User: The target is an allophycocyanin-like protein from Synechococcales: MSAPSSDTIRQLAAKAQVLGLPQHPNLSKSTRHLLQQADQERRLLSSSEIQSLCQHSGVMTAPLEQLQGQAHQLVNQARQDLLEAKPHLVKPGGALYPEHRAEACWRDCFHFLRVCCYAVAVAQPKFTNPEGMAALGELYAALGVPVDGLLLALARLQELAAQSYSESAPSLDAELLDEAFCELRSQINACVVTSC

The starting binder is this nanobody: EVQLLESGGGEVQPGGSLRLSCAASGFTFSNSMMSWYRQAPGKQREWVSVIWRSGKIYYAESVKGRFTISRDNAKNTLYLQMSSLRAEDTAVYYCVRLGRYETDGGYNAKIYWGQGTLVTVKP

Predicted complex (target, then binder):
């Protein structure tokens, strides 16, 4: 099979919008706009944005701020834990080989954590865009992304993030984080062609 | 009124075991996220473990593999089985009920703490 064209990749990437919250009917126009801007900039929420969103949702601000402050550290720890347990992934023949495939995986893990933080901030863990997730699945197939490796990394990241959230404060909001990760992982698994 | 009463603390030798209990009343126990915290002399309170309403369990790294949290919804009781105890585990242990912010009002107003039970691991 020949590689897809760069135009095909660009079109899939433009359509692969994971975040459905900017179109979510249960959110106010101002909340949807705020999240759309943050997602377009591919950035974590500011402290003032967290306070504004959590004032409406009732989610506790401090654990979410702490989670965002640890986002890179948590992704790095998930990477280390996965590679310690499964060092073959980054060796020749492994799902995350060569190095640029591994780097793309960790970058994607960060951005998936980012959008899970958005979902928590507005208490809406069913946050994905079905059309965007379908496009993401096609993009991953076209780029040869090792989805099974990505799902392993996300599972570890979910555990670390939930543990960190629980350590920050006693809050039911930690369950929102777990539900957001479960939504994401389920949609990734359902929207990609399983390779055997 | 929410009440949380811890018991089972005491003195133990290093390597020993204790089982803490927390008798709960005044709320629907089976529908609550429950947690253990501890406070060593001169230190801030630290999280030990949590059991979610779903049954998912998380532990602080310092106690993972040594402590086991569990709950008995029929008896409205939260447990912490502690084994392989070390001197650094000496603390007052608190049972904590975690409330829902959207239904329970403002922040921290719905976090309920027990009176604590002292665990002393002799040097």
């Amino acid at each position: 099979m020949s590689a897809p064209s760069s135009d095909t990749i660009r079109q899939l990437a433009a359509k692969a919008q994971v975040l459905g919250l900017p179109q979510h009917p249960n959110l106010s126009k101002s909340t949807r706009h705020l999240l759309q801007q943050a997602d377009q900039e591919r950035r974590l929420l500011s402290s003032s944005e967290i306070q504004s969103l959590c004032q409406h949702s009732g989610v506790m601000t401090a654990p979410l701020e702490q989670l965002q402050g640890q986002a890179h550290q948590l992704v790095n720890q998930a990477r280390q834990d996965l590679l310690e347990a499964k060092p073959h992934l980054v060796k020749p023949g492994g799902a995350l080989y060569p190095e640029h495939r591994a780097e793309a995986c960790w970058r994607d893990c960060f951005h998936f954590l980012r959008v899970c933080c958005y979902a928590v901030a507005v208490a809406q863990p069913k946050f994905t865009n079905p059309e965007g997730m379908a496009a993401l699945g096609e993009l991953y197939a076209a780029l040869g992304v090792p989805v099974d490796g990505l799902l392993l990394a996300l599972a570890r990241l979910q555990e670390l993030a939930a543990q960190s959230y629980s350590e920050s404060a006693p809050s039911l909001d930690a369950e929102l984080l777990d539900e957001a990760f479960c939504e994401l992982r389920s949609q990734i698994n359902a929207c990609v062609v399983t390779s055997c | 009124e929410v009440q949380l009463l811890e018991s089972g603390g005491g003195e133990v030798q290093p390597g020993g075991s204790l089982r803490l209990s927390c008798a709960a009343s005044g709320f629907t126990f089976s529908n609550s996220m429950m947690s253990w915290y501890r406070q060593a002399p001169g230190k801030q309170r630290e999280w030990v473990s949590v059991i979610w309403r779903s049954g998912k369990i998380y532990y602080a790294e310092s106690v993972k593999g040594r402590f086991t949290i569990s709950r008995d919804n029929a008896k409205n009781t939260l447990y912490l089985q502690m084994s392989s105890l070390r001197a650094e585990d000496t603390a007052v242990y608190y049972c904590v009920r975690l409330g829902r912010y959207e239904t329970d009002g403002g922040y921290n107003a719905k976090i309920y703490w027990g009176q604590g039970t002292l665990v002393t691991v002799k040097p």

Where do they meet?

Model: The site centres on the target's helical stretches from Gln158 to Asp178 and the loop between them, which holds Pro170. The nanobody faces it with its three CDR loops and some framework. Everything here, structures and outcomes alike, is predicted by a model, with no binding measured. Numbering runs sequentially along each chain, not by an antibody scheme.

User: Each trial mutates the best binder so far, the template. What does valine 50 to tyrosine do?

Model: The predicted effect is negative. Val50 in CDR2 only grazes the target's Ser166, and with tyrosine no reliable binding pose emerges. The ring may be too large here.

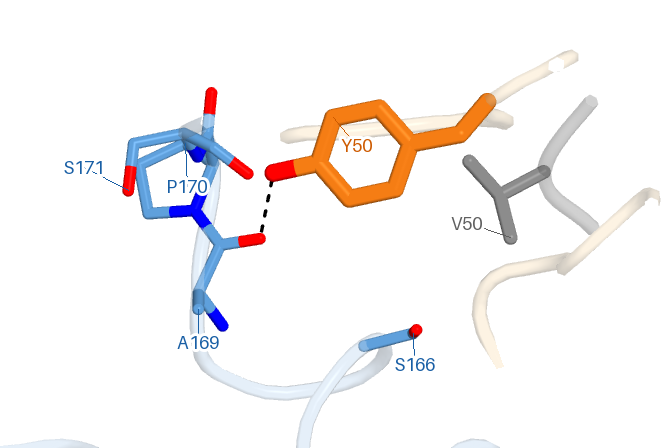
Valine 50 to tyrosine, with the old side chain gray, the new one orange, and target Ser166, Ala169, Pro170 and Ser171 blue. Only one of the repeated predictions is pictured each time, with dashes for its possible hydrogen bonds; only those that persist from model to model count as bonds in the text.

User: And tyrosine 107 to tryptophan?

Model: This mutation has a negative predicted effect. Tyr107 in CDR3 brushes the target's Gly58 and Met60, while the variant's placement is uncertain. Such faint contacts offer little explanation.

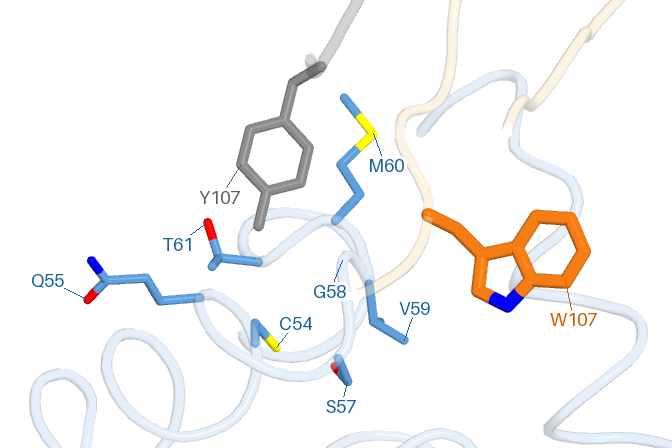
Tyrosine 107 to tryptophan, overlaid on the earlier pose near target Ser57, Gly58 and Met60.

User: What about tyrosine 58 to arginine?

Model: The prediction is negative. The binder's Tyr58, in CDR2, rests against target Ala162 and Gln163, and arginine leaves no dependable pose. A flexible, charged chain probably replaces that flat ring poorly.

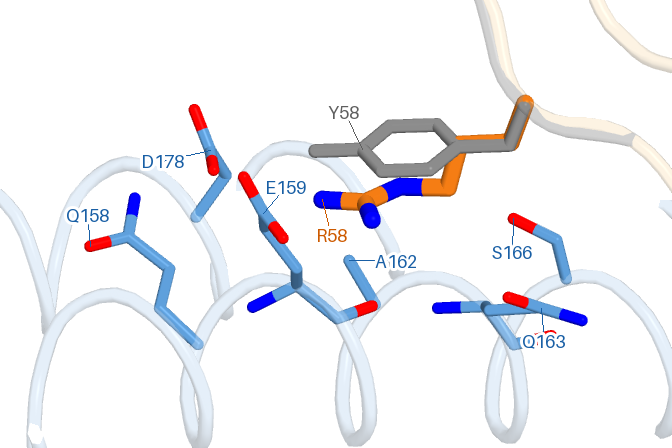
Tyrosine 58 to arginine, overlaid on the earlier pose near target Ala162 and Gln163.

User: And tyrosine 58 to phenylalanine?

Model: The predicted effect is strongly positive, and this becomes the template. The ring still lies against target Ala162 and Gln163. Over in CDR3, Gly99 gains backbone-to-backbone hydrogen bonds with target Pro170 and Leu172, and Arg100 gains contact with target Asp173. Keeping the ring while shedding its hydroxyl may let the whole binder settle better.

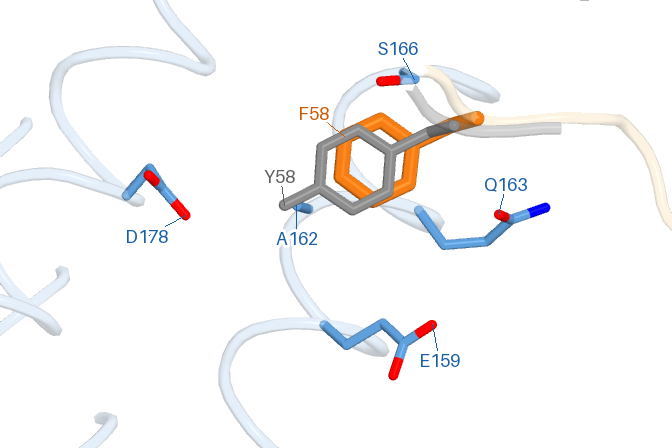
Tyrosine 58 to phenylalanine, beside target Ala162 and Gln163.

User: How does tryptophan 52 to phenylalanine fare?

Model: It has a large negative predicted effect. Trp52 in CDR2 spans the target's Ala162, Ala174, Glu175 and Asp178, whereas phenylalanine misses Ala162. The pose shifts, and the binder's new Gly99 and Arg100 contacts disappear. The larger ring seems needed to bridge the two helical stretches.

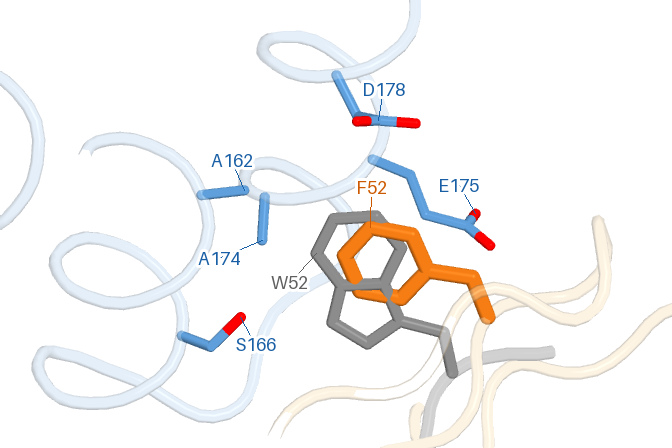
Tryptophan 52 to phenylalanine, among target Ala162, Ala174, Glu175 and Asp178.

User: What happens with glycine 99 to alanine?

Model: The effect is predicted to be negative. Both backbone bonds give way to a light touch on target Leu172. The binder's Leu98 and Arg100 also lose target Ser171 and Asp173 respectively, although its Tyr107 gains a backbone bond to target Ser57. Even a methyl group may disturb the loop's close approach.

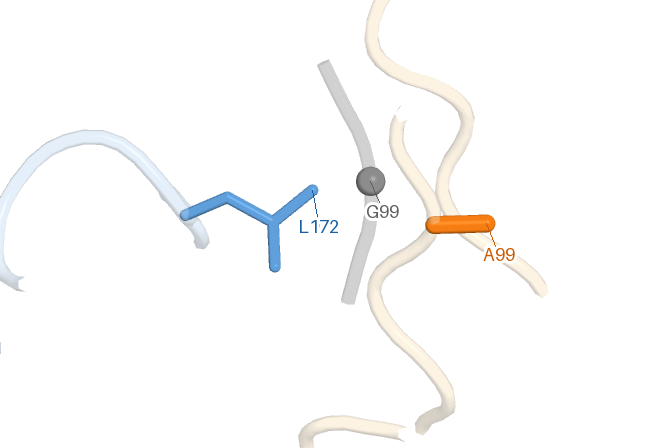
Glycine 99 to alanine near target Leu172, with the old binder overlaid on the new pose.

User: And leucine 98 to glutamine?

Model: The prediction is strongly negative. Leu98 in CDR3 sits against the target's Pro170 and Ser171. Glutamine keeps Ser171 and adds contact with target Leu172, including a hydrogen bond to its backbone, but leaves Pro170. That polar bond apparently cannot replace hydrophobic contact with the proline ring.

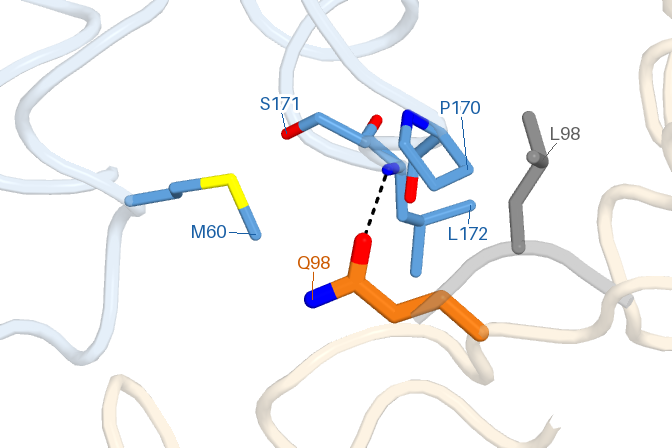
Leucine 98 to glutamine, beside target Pro170, Ser171 and Leu172.

User: What about serine 54 to proline?

Model: A large negative effect is predicted. Ser54 in CDR2 only skims target Glu175, yet the variant cannot be placed confidently. Proline restricts the backbone and may distort this loop.

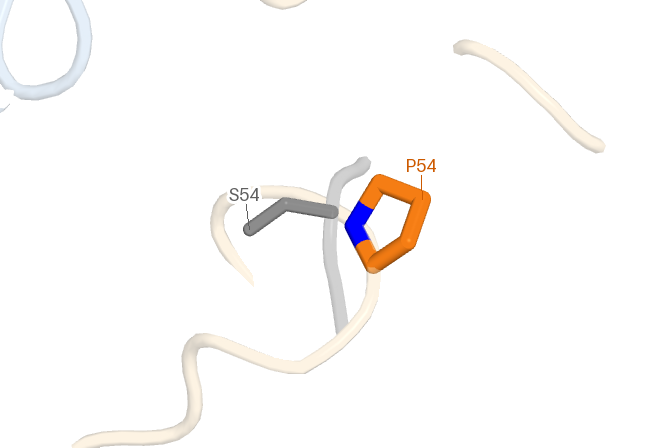
Serine 54 to proline, overlaid on the earlier pose, with no target residue close enough to draw.

User: What does methionine 33 to tryptophan do?

Model: Its predicted effect is strongly negative. Met33 in CDR1 nestles against target Leu172 and Glu175, and tryptophan retains only Leu172. The binder moves, losing its Gly99 bonds and the contact between its Arg100 and target Asp173. A bulky, rigid ring probably cannot fit where methionine bends into place.

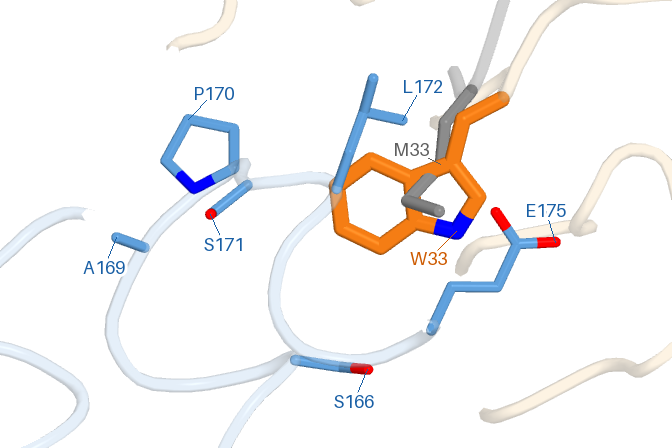
Methionine 33 to tryptophan, near target Pro170, Leu172 and Glu175.

User: And leucine 98 to lysine?

Model: This is strongly negative in the prediction. Leucine's fit against target Pro170 and Ser171 gives way to an uncertain pose. As with glutamine, a polar end seems ill suited to this spot.

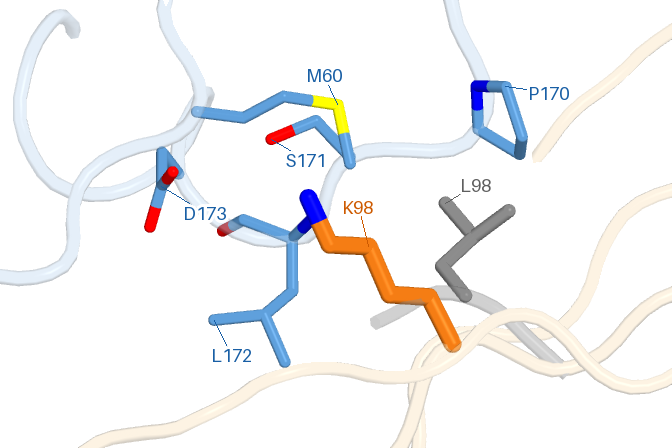
Leucine 98 to lysine, overlaid on the earlier pose near target Pro170, Ser171 and Leu172.

User: How about arginine 53 to glutamate?

Model: The predicted effect is large and negative. Arg53 in CDR2 forms a salt bridge with target Glu175, and the variant has no trustworthy pose. Reversing the charge likely turns attraction into repulsion.

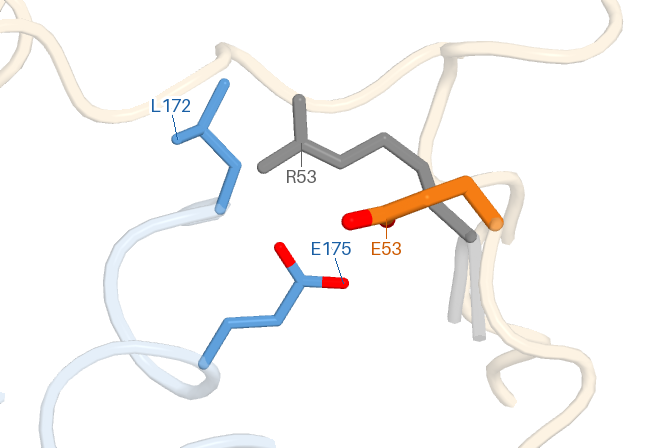
Arginine 53 to glutamate, overlaid on the earlier pose near target Leu172 and Glu175.

User: And tyrosine 107 to arginine?

Model: The predicted effect is positive, so Arg107 joins Phe58 in the template. Neither tyrosine nor arginine touches the target consistently here, so the contacts do not explain the gain. Added positive charge might suit this acidic site from a distance.

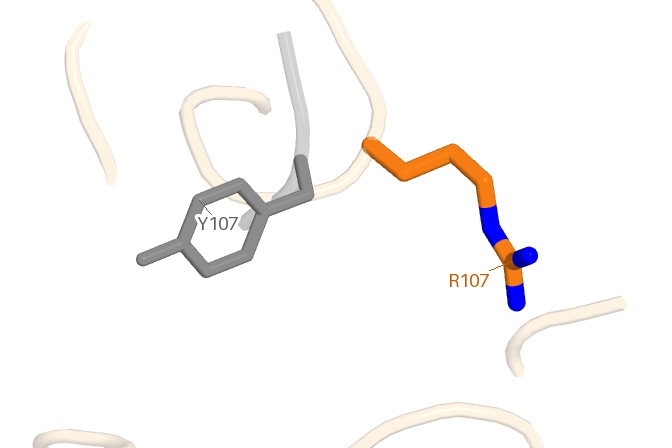
Tyrosine 107 to arginine, with no target residue close enough to draw.

User: What happens with glycine 99 to tyrosine?

Model: A strongly negative effect is predicted. The backbone bonds to target Pro170 and Leu172 vanish, leaving a glancing contact with Leu172, and the binder's Arg100 loses target Gly58 and Asp173. Together with the alanine trial, this suggests the loop has no allowance for a side chain here.

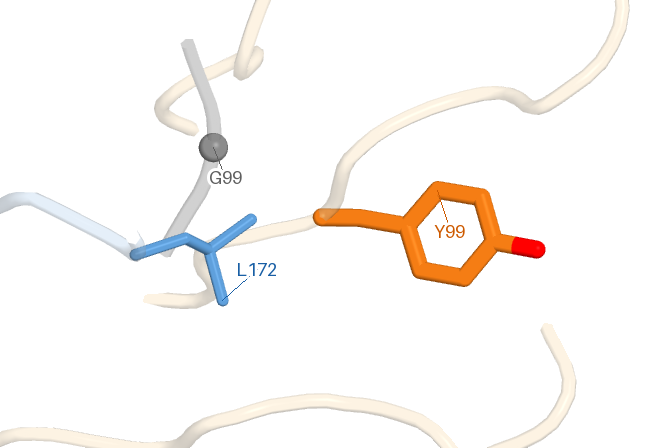
Glycine 99 to tyrosine near target Leu172, with the old binder overlaid on the new pose.

User: And asparagine 108 to leucine?

Model: The prediction is sharply negative. This CDR3 position merely trades a faint touch on target Leu172 for one on target Gly58. However, the binder's Gly99 loses both backbone bonds, and its Arg100 leaves target Gly58. Asparagine may help hold the loop's shape.

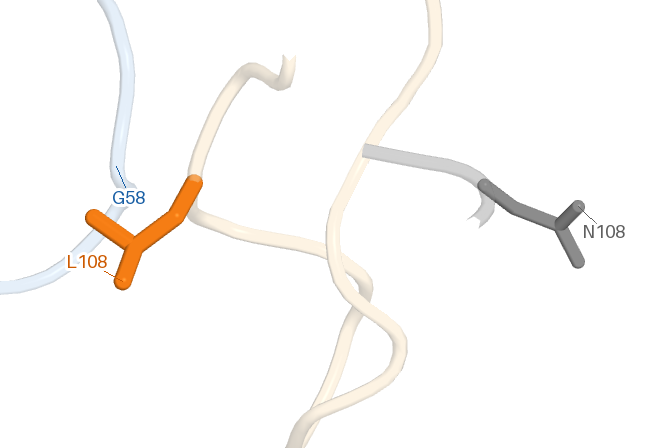
Asparagine 108 to leucine near target Gly58, with the old binder overlaid on the new pose.

User: What about lysine 56 to tyrosine?

Model: That mutation has a large negative predicted effect. Lys56 in CDR2 lies against target Asp178 and forms a salt bridge with it. Tyrosine yields no reliable pose, plausibly because a neutral ring cannot supply that charge pairing.

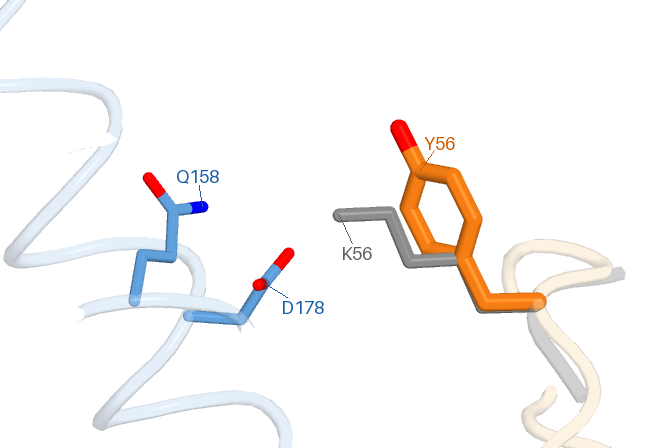
Lysine 56 to tyrosine, overlaid on the earlier pose near target Gln158 and Asp178.

User: How does isoleucine 111 to glutamate fare?

Model: The predicted effect is strongly negative. Ile111 in CDR3 leans on target Pro170, while glutamate finds no lasting partner. Other contacts rearrange: the binder's Trp47 trades target Gln163 for Pro170, and its Gly99 loses the bond to that proline. The target's Pro170 appears to prefer hydrophobic neighbours.

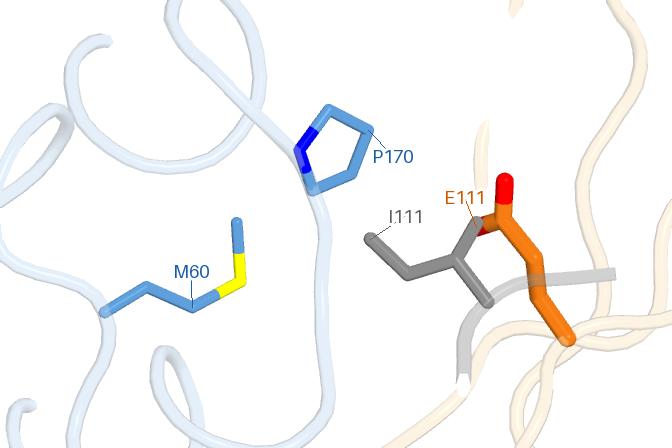
Isoleucine 111 to glutamate, near target Met60 and Pro170.

User: And serine 54 to arginine?

Model: The predicted effect is about neutral, and the template keeps serine. Its slight touch on target Glu175 goes, and arginine makes no stable contact instead. This fits the idea that proline's problem here lies in the backbone.

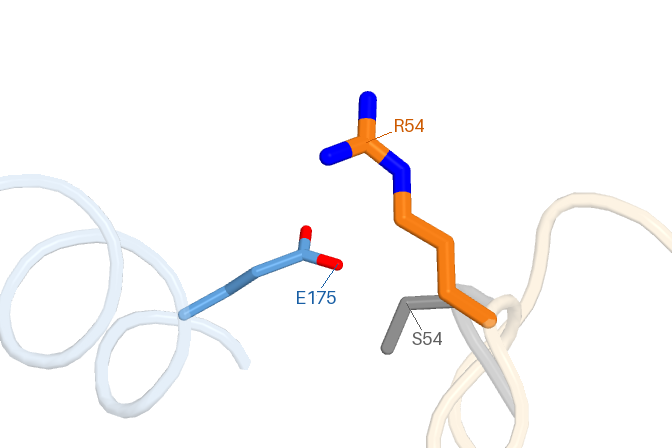
Serine 54 to arginine, near target Glu175.

User: Which design is best overall?

Model: The one combining tyrosine 58 to phenylalanine with tyrosine 107 to arginine. Relative to the start, the predicted effect is strongly positive, and the interface is modelled with confidence. Its sequence is: EVQLLESGGGEVQPGGSLRLSCAASGFTFSNSMMSWYRQAPGKQREWVSVIWRSGKIFYAESVKGRFTISRDNAKNTLYLQMSSLRAEDTAVYYCVRLGRYETDGGRNAKIYWGQGTLVTVKP

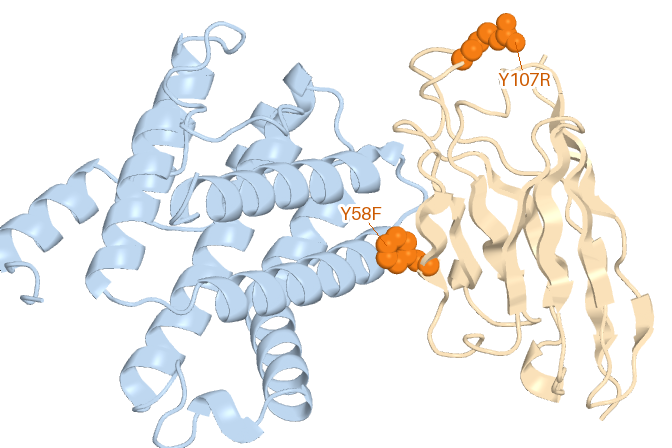
The final complex, with the target pale blue, the binder pale orange, and its changed side chains, Phe58 and Arg107, as orange spheres.

User: What does this target want from a binder?

Model: The predictions favor aromatic side chains against the target's helices: binder Trp47, the full-sized Trp52, and Phe58 without a hydroxyl. They favor positive charges at binder Arg53, Lys56 and Arg100, paired with target Glu175, Asp178 and Asp173 respectively. Around target Pro170 and Leu172, they favor hydrophobic contact from binder Met33, Tyr37, Leu98 and Ile111, with Gly99 bonding backbone to backbone. The roles of binder Tyr37, Trp47 and Arg100 rest on modelled contacts alone, since no trial changes them.

Elsewhere in the binder, the predictions prefer Arg107 and Asn108 despite little direct contact. They disfavor large rings at 33 and 50, polar or charged replacements at 98 and 111, a side chain at 99, proline at 54, and losing the positive charge at 53 or 56.